Nanobody design against a DUF1492 protein from Peptacetobacter

The site posed a problem of mixed chemistry: on a mostly helical surface, leucine, isoleucine and phenylalanine lay among lysines and glutamates. A binder had to cover the greasy side chains without stranding their charged neighbours away from water. The target was a DUF1492 domain-containing protein from Peptacetobacter, possibly a single domain of it, and the binder was a nanobody. All structures were modelled and all effects on binding were predicted from them, with nothing measured.

Target sequence: MATLITRLKDKDCIKVTEEILKEYKYIKLGLKTLREQLELIDEDIISLPAVGCSERVQMSPSGSPTEDSALEIIEQKKMIEKKIEENEALIKAVDRGLNNLDLIHRQVIEYTMIDKQSWVYICDKLKYSETQLREKKKEAIKSLSYALFGYDISDEDDLLKRI

Starting nanobody: QVQLQESGGGLVQPGGSLRLSCAASGSISSFNALGWYRQAPGKQREQVATIYFGIIRYYADSVKGRFTISRDNAKNTVYLQMNSLKPEDTAVYYCNAAQFGPGSRPKDSWGQGTQVTVSS

Co-folded model of the target and the binder:
Amino acid sequence: MATLITRLKDKDCIKVTEEILKEYKYIKLGLKTLREQLELIDEDIISLPAVGCSERVQMSPSGSPTEDSALEIIEQKKMIEKKIEENEALIKAVDRGLNNLDLIHRQVIEYTMIDKQSWVYICDKLKYSETQLREKKKEAIKSLSYALFGYDISDEDDLLKRI
Amino acid sequence: QVQLQESGGGLVQPGGSLRLSCAASGSISSFNALGWYRQAPGKQREQVATIYFGIIRYYADSVKGRFTISRDNAKNTVYLQMNSLKPEDTAVYYCNAAQFGPGSRPKDSWGQGTQVTVSS
């Protein structure tokens, strides 16, 4: 019987987690930009004749083009709101995972994946060898992977057998 | 509840291209992965490409560099551009929307599939 539910393998979860961490800074910056765009769109909606008038809007001299422009702005707002919602959900999940790491594991991820500092700098800053920090990085990525993806039904069965 | 409708499959020569489409109807806001899987005869279904959290694109190693996943947010549609097609790409391609993560009950929805055949 083929399952209809698809689950990520641990290896795939780790790969996607690494990509998320590499993009984290840009996703946060993009979120700020999206919020600023939404504020500007809200100012435009407040200025629209349909929003500033009663529900009984008289037919304008230009008619359909004016109404089409108002609908386009409202649809643009909905698209930006959806992007903000998706970005916020991902950032929240990453932040929750980072906050659950102890200090050294969090610092290794922040320096290597988010700030993209050299190993020479990081080893000097944190007072660990490169070998030690590479191992801590692997541990941290695995922990973050579980915070982002959790367990699927198939992996949950395997985990119960391992206890 | 969400319904997924695939289109764009067909027969193509090696080296050719196809573009698959998956239109989603209903609410997909609770799904954090949208993507494509494939199943060749006698083989297990495998992941091809997925957009995670609306942002992160993942590709299987076998298709990386040849396939591109994209999304049209306005049309609620996910695309798979398949270039440089090989006979081993022959399969039924399925659209999938999935929800997972801590505190969420895992669930997904599947399309009916579209056949892609690459033969000389």

Numbering runs sequentially along each chain, not by an antibody scheme, and all mutations were in the nanobody. Initially its CDR2 loop lay against the target's helices, CDR3 met the region around target Phe149, and framework Arg71 formed a salt bridge with target Glu86. Each trial was compared with the baseline, the best design up to that point.

Trial 1 combined Y52N and F53T in CDR2 with P102D in CDR3, and computed binding fell sharply. Tyr52 had packed on target Leu8, Val16 and Phe149, Phe53 on target Ile20, Leu90 and Phe149, and Pro102 on target Ala147 and Gly150. The variant had no reliable pose. Small polar side chains probably covered this greasy surface poorly, though no single mutation could be blamed.

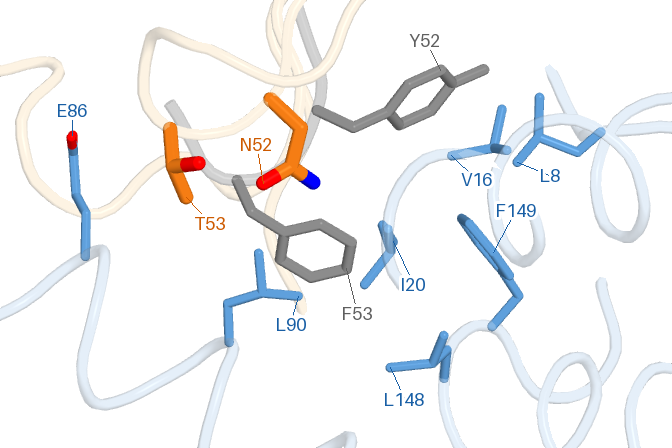
Y52N and F53T laid onto the earlier pose near target Leu8, Val16, Ile20 and Phe149, with old side chains gray, new ones orange and target residues blue. Dashes in these pictures mark polar contacts in a single prediction; a bond that most other predictions lack is treated as absent in the text.

Trial 2, I56L with G101T, was predicted to be very harmful. Ile56 in CDR2 had rested on target Ile20 and Glu23, while Gly101 in CDR3 made a backbone-to-backbone hydrogen bond with target Phe149. Altered branching at either position may have spoiled the fit, but the model settled on no clear placement.

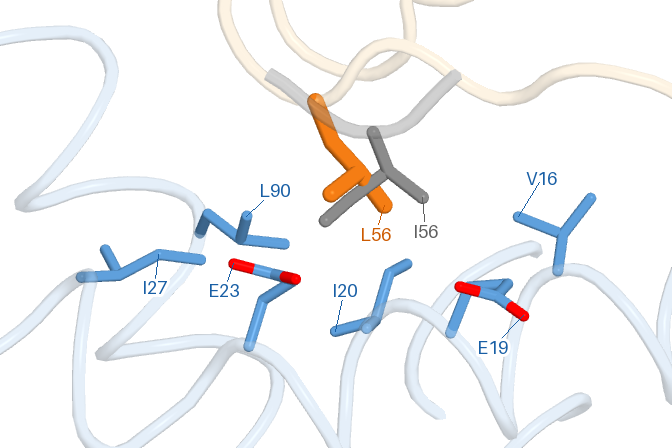
I56L beside target Glu19, Ile20 and Glu23.

Trial 3 made three CDR3 mutations, F100Y, P106G and D108L, which together were expected to reduce affinity. Phe100 had packed on target Phe149, while Pro106 grazed target Tyr151 and Asp108 grazed target Leu4, Ile5 and Arg7. With the new pose uncertain, the contacts could not explain the loss.

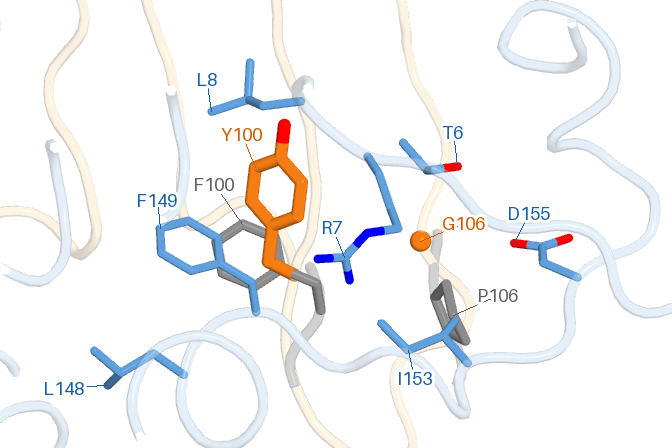
F100Y and P106G with target Arg7, Leu8 and Phe149.

In trial 4, I55T, P106I and D108E lowered computed binding. Ile55 in CDR2 had lain against target Ile27, Asn87 and Leu90, and threonine's hydroxyl may have suited that largely nonpolar spot less well. No dependable pose emerged, and the two CDR3 mutations could also have contributed.

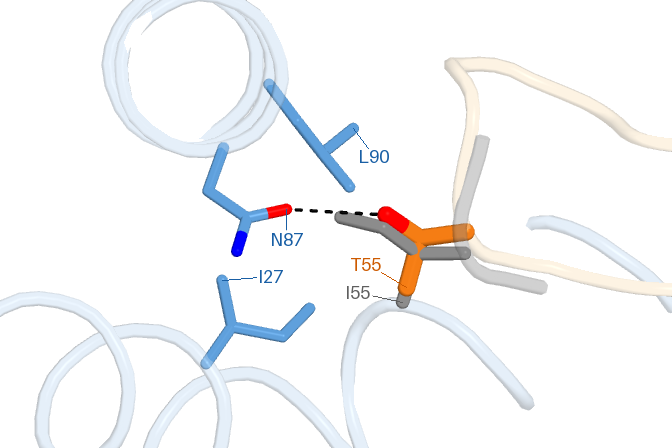
I55T next to target Ile27, Asn87 and Leu90.

Trial 5 tested Y58M in CDR2, and computed binding rose sharply. Methionine packed on target Lys15 and Val16, as tyrosine had, but the pose shifted. Binder Tyr37 and Asn96 gained hydrogen bonds to target Arg7, and binder Ile56 traded target Glu23 for Glu19. The slimmer, flexible side chain may have let the nanobody settle more comfortably. This variant became the baseline.

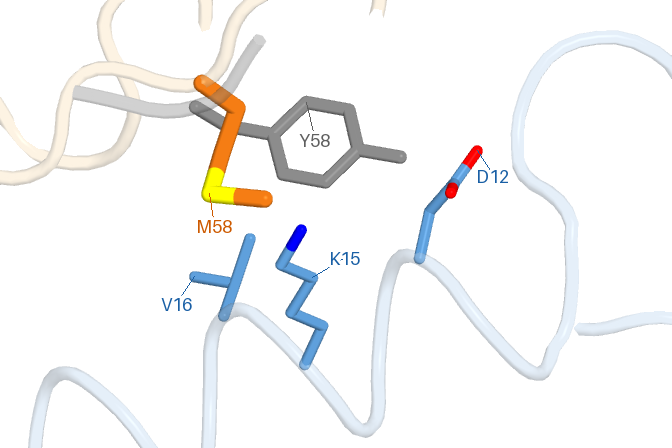
Y58M with target Asp12, Lys15 and Val16.

Trial 6, Y52M, was expected to reduce affinity greatly. Methionine kept tyrosine's contacts with target Val16 and Phe149 and added Leu8. However, the hydrogen bonds to target Arg7 vanished, and binder Met58 moved from target Lys15 to Asp12. A rigid ring here may have helped position the rest of the interface.

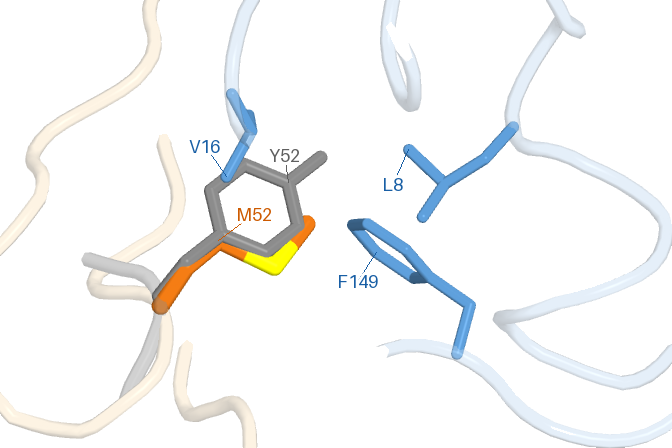
Y52M among target Leu8, Val16 and Phe149.

With Y52P in trial 7, computed binding dropped steeply. No credible pose remained to replace tyrosine's packing on target Val16 and Phe149. Proline lacked the reach of the aromatic ring and might also have distorted CDR2.

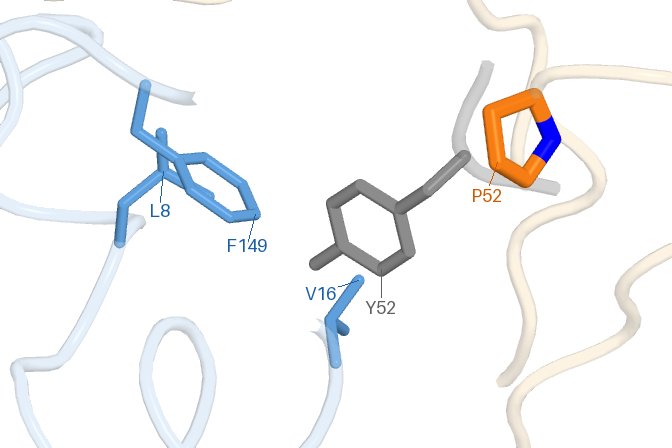
Y52P laid onto the earlier pose near target Leu8, Val16 and Phe149.

Trial 8, F100L, was predicted to be harmful. Phenylalanine had touched target Leu8 and Phe149, whereas leucine reached only Phe149. In the shifted pose, binder Ile55 gained target Leu90, but target Arg7 lost its hydrogen bonds and its salt bridge with binder Asp108. The smaller side chain seemed to fill the space less well.

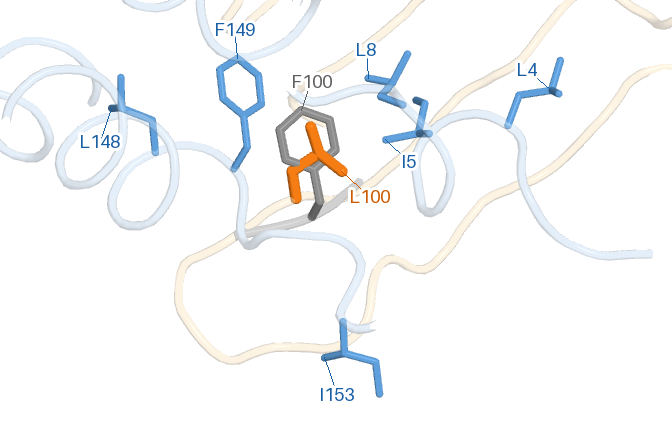
F100L near target Leu8, Leu148 and Phe149.

Trial 9 paired Y52L with F53Y, and computed binding went far down. Tyr52 had covered target Val16 and Phe149, and Phe53 had nestled among target Ile20, Leu90, Leu148 and Phe149. The variant could not be placed with confidence. Losing one ring or pushing a hydroxyl onto the other's nonpolar neighbours could each have been responsible.

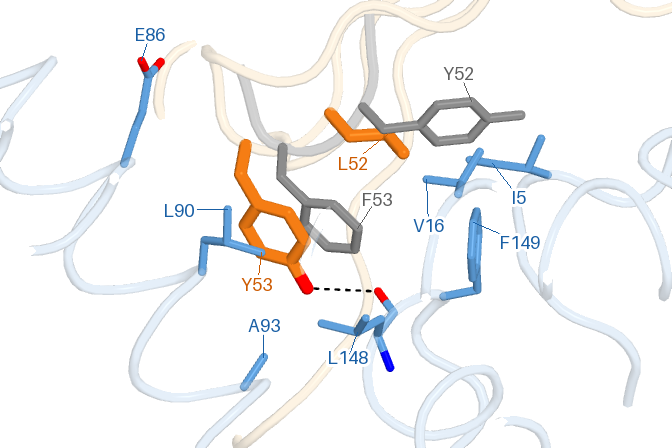
Y52L and F53Y with target Val16, Leu90, Leu148 and Phe149.

Trial 10, Y52D, was expected to reduce affinity. Aspartate gave up the packing on target Val16 and Phe149 for a salt bridge with target Lys11. The pose moved, breaking the salt bridges from binder Arg71 to target Glu86 and binder Asp108 to target Arg7. The new charge pair apparently made up for only part of the loss.

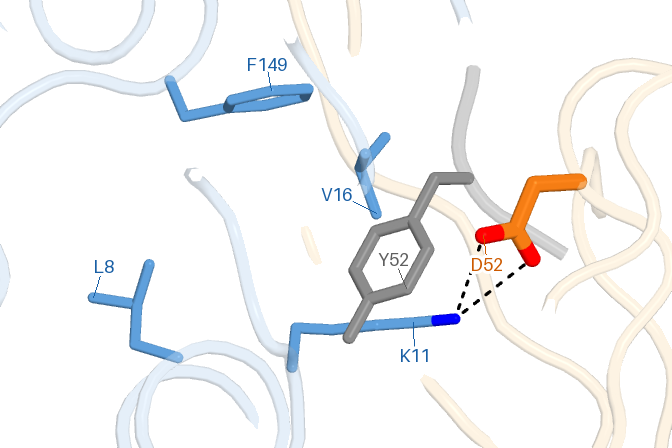
Y52D with target Lys11, Val16 and Phe149.

Trial 11, K107I in CDR3, was predicted to be harmless but no help. Lysine had only brushed target Leu4, and isoleucine made no lasting contact, as suited a position at the margin of the interface. The baseline was kept.

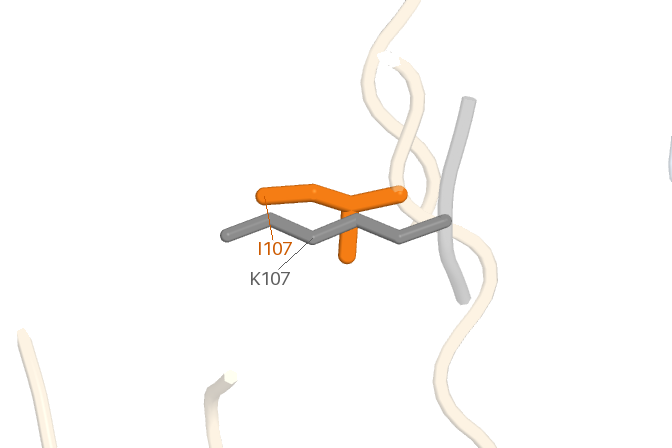
K107I, with no target residue close enough to be drawn.

In trial 12, Y52K sent computed binding sharply down and left the pose unresolved. A flexible, charged chain was presumably a poor substitute for tyrosine's flat face against target Val16 and Phe149.

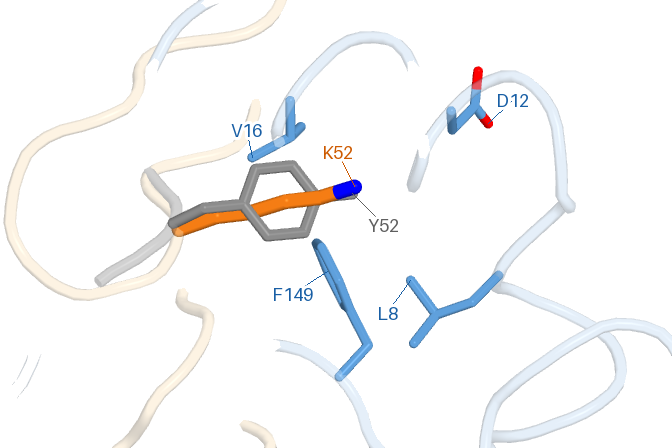
Y52K laid onto the earlier pose near target Asp12, Val16 and Phe149.

Trial 13 combined N96F and F100I in CDR3 and was predicted to be harmful. Binder Asn96 had hydrogen-bonded to target Arg7, while its replacement found no steady partner. Ile100 kept target Leu8 but lost Phe149. As the pose shifted, binder Tyr37, Asp108 and Trp110 also let go of target Arg7. Both the lost polar group and the lost ring were plausible causes.

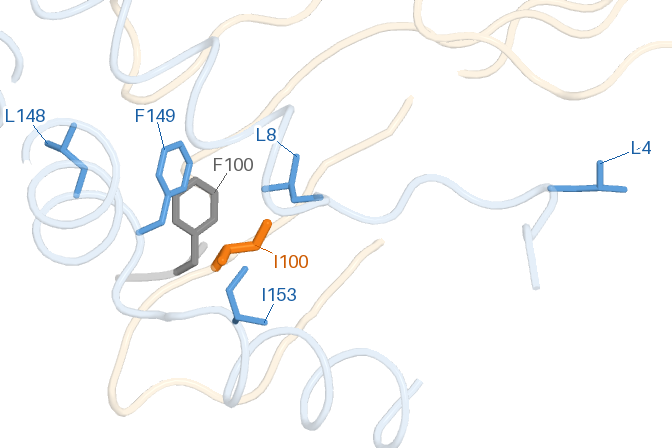
F100I near target Leu8, Leu148 and Phe149.

Trial 14, I55V with P102V, was expected to enhance affinity. In the baseline, Ile55 packed only on target Ile27, but the shorter valine also met Glu86, Asn87 and Leu90. Val102 packed on target Gly150, where proline had merely skimmed target Arg96 and Ala147. The pose shifted, losing the polar bonds to target Arg7 while binder Ile56 regained target Glu23 and Met58 reached target Glu19. Closer CDR2 packing may have outweighed those losses, although the two mutations were not separated. Both entered the baseline.

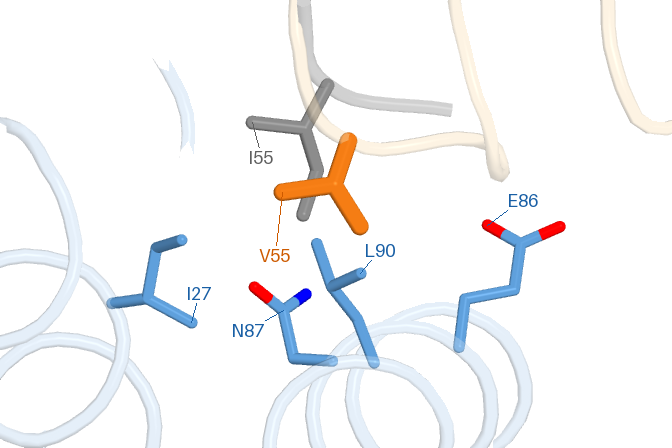
I55V against target Ile27, Glu86, Asn87 and Leu90.

Trial 15 introduced F100Y, S104G and R105P in CDR3, and computed binding went up. Tyr100 kept target Phe149 and exchanged Leu8 for Cys13. Positions 104 and 105 had lacked steady contacts, but now glycine brushed target Gly150 and Tyr151, and proline packed on Tyr151. In the new pose, binder Tyr37 and Asn96 engaged target Lys9, and binder Arg45 met target Ile5. Glycine and proline may have reshaped the loop favorably. F100Y had also been part of trial 3, so credit belonged to the combination, which was carried forward.

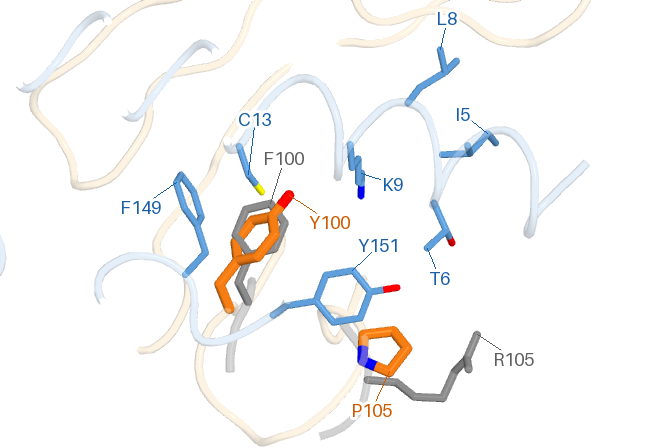
F100Y and R105P with target Cys13, Phe149 and Tyr151.

Trial 16, L34I with G101R, left computed binding about level. Position 34 in CDR1 had no steady target contact either way. Arg101 packed on target Asp152 in place of glycine's backbone bond to target Phe149. The pose moved so that binder Val102 gained target Cys13, Ser145 and Tyr146, while binder Tyr37, Arg45 and Tyr52 lost packing. Gains and losses seemed to cancel, and the baseline stayed.

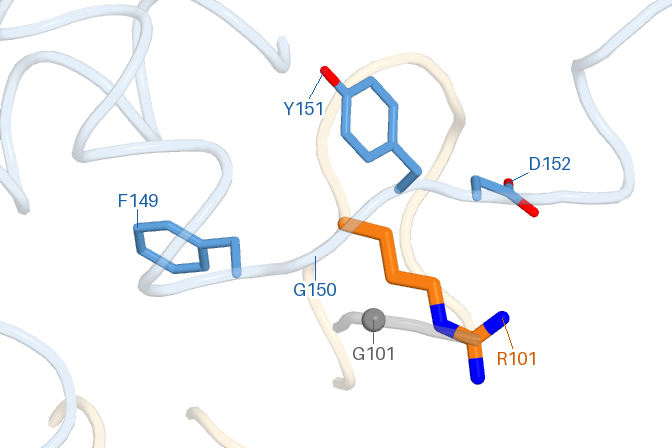
G101R near target Phe149 and Asp152, with the old binder laid onto the new pose.

Trial 17, I56N, was predicted to be very harmful. Isoleucine had packed on target Glu19, Ile20 and Glu23, whereas asparagine touched Val16 and hydrogen-bonded to Glu19. Binder Val55 and Met58 also lost packing, and binder Lys64 approached the like-charged target Lys15. New hydrogen bonding apparently could not repay the lost nonpolar cover.

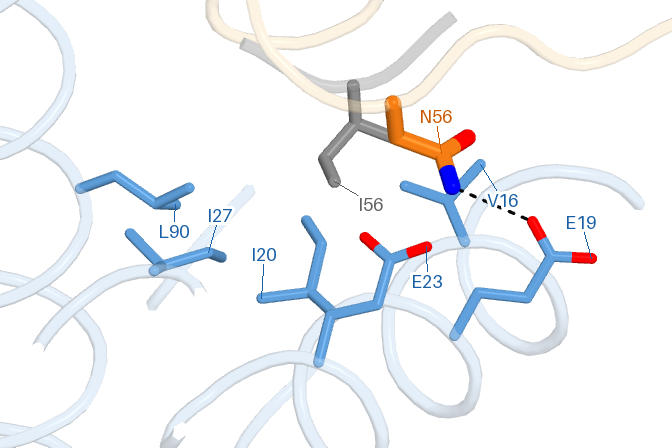
I56N beside target Val16, Glu19, Ile20 and Glu23.

The best design was that of trial 15, carrying I55V, Y58M, F100Y, P102V, S104G and R105P. Its interface was confidently modelled, and its predicted binding was far better than the start's.

Final nanobody: QVQLQESGGGLVQPGGSLRLSCAASGSISSFNALGWYRQAPGKQREQVATIYFGVIRMYADSVKGRFTISRDNAKNTVYLQMNSLKPEDTAVYYCNAAQYGVGGPPKDSWGQGTQVTVSS

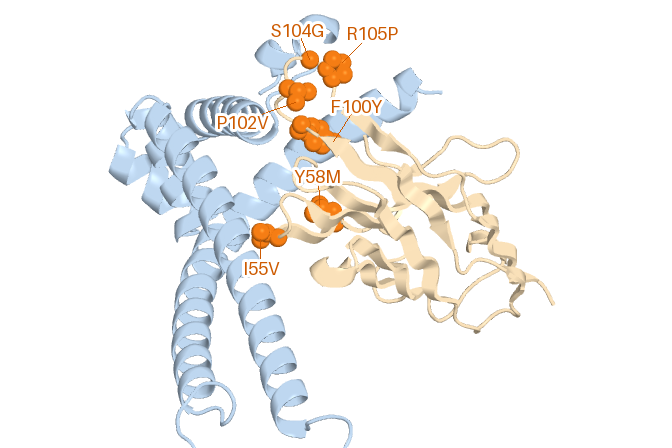
The final complex, with the target pale blue, the binder pale orange and side chains that differ from the start as orange spheres.

Overall, the predictions favored aromatic rings around target Phe149: binder Tyr52, Phe53, and phenylalanine or tyrosine at 100. Every replacement of Tyr52 lowered computed binding, whereas Phe53 was never changed alone. Along the helices they favored nonpolar side chains of suitable shape, with binder Val55 against target Ile27 and Leu90, Ile56 over target Ile20, and Met58 on target Lys15 and Val16. The best design also set binder Pro105 and Pro106 against target Tyr151, and answered charges with binder Arg71 to target Glu86, and Asn96 and Asp108 to target Lys9. The predictions argued against removing the rings at 52 and 100, and against trading nonpolar packing in CDR2 for a polar or charged group, even one that found a partner.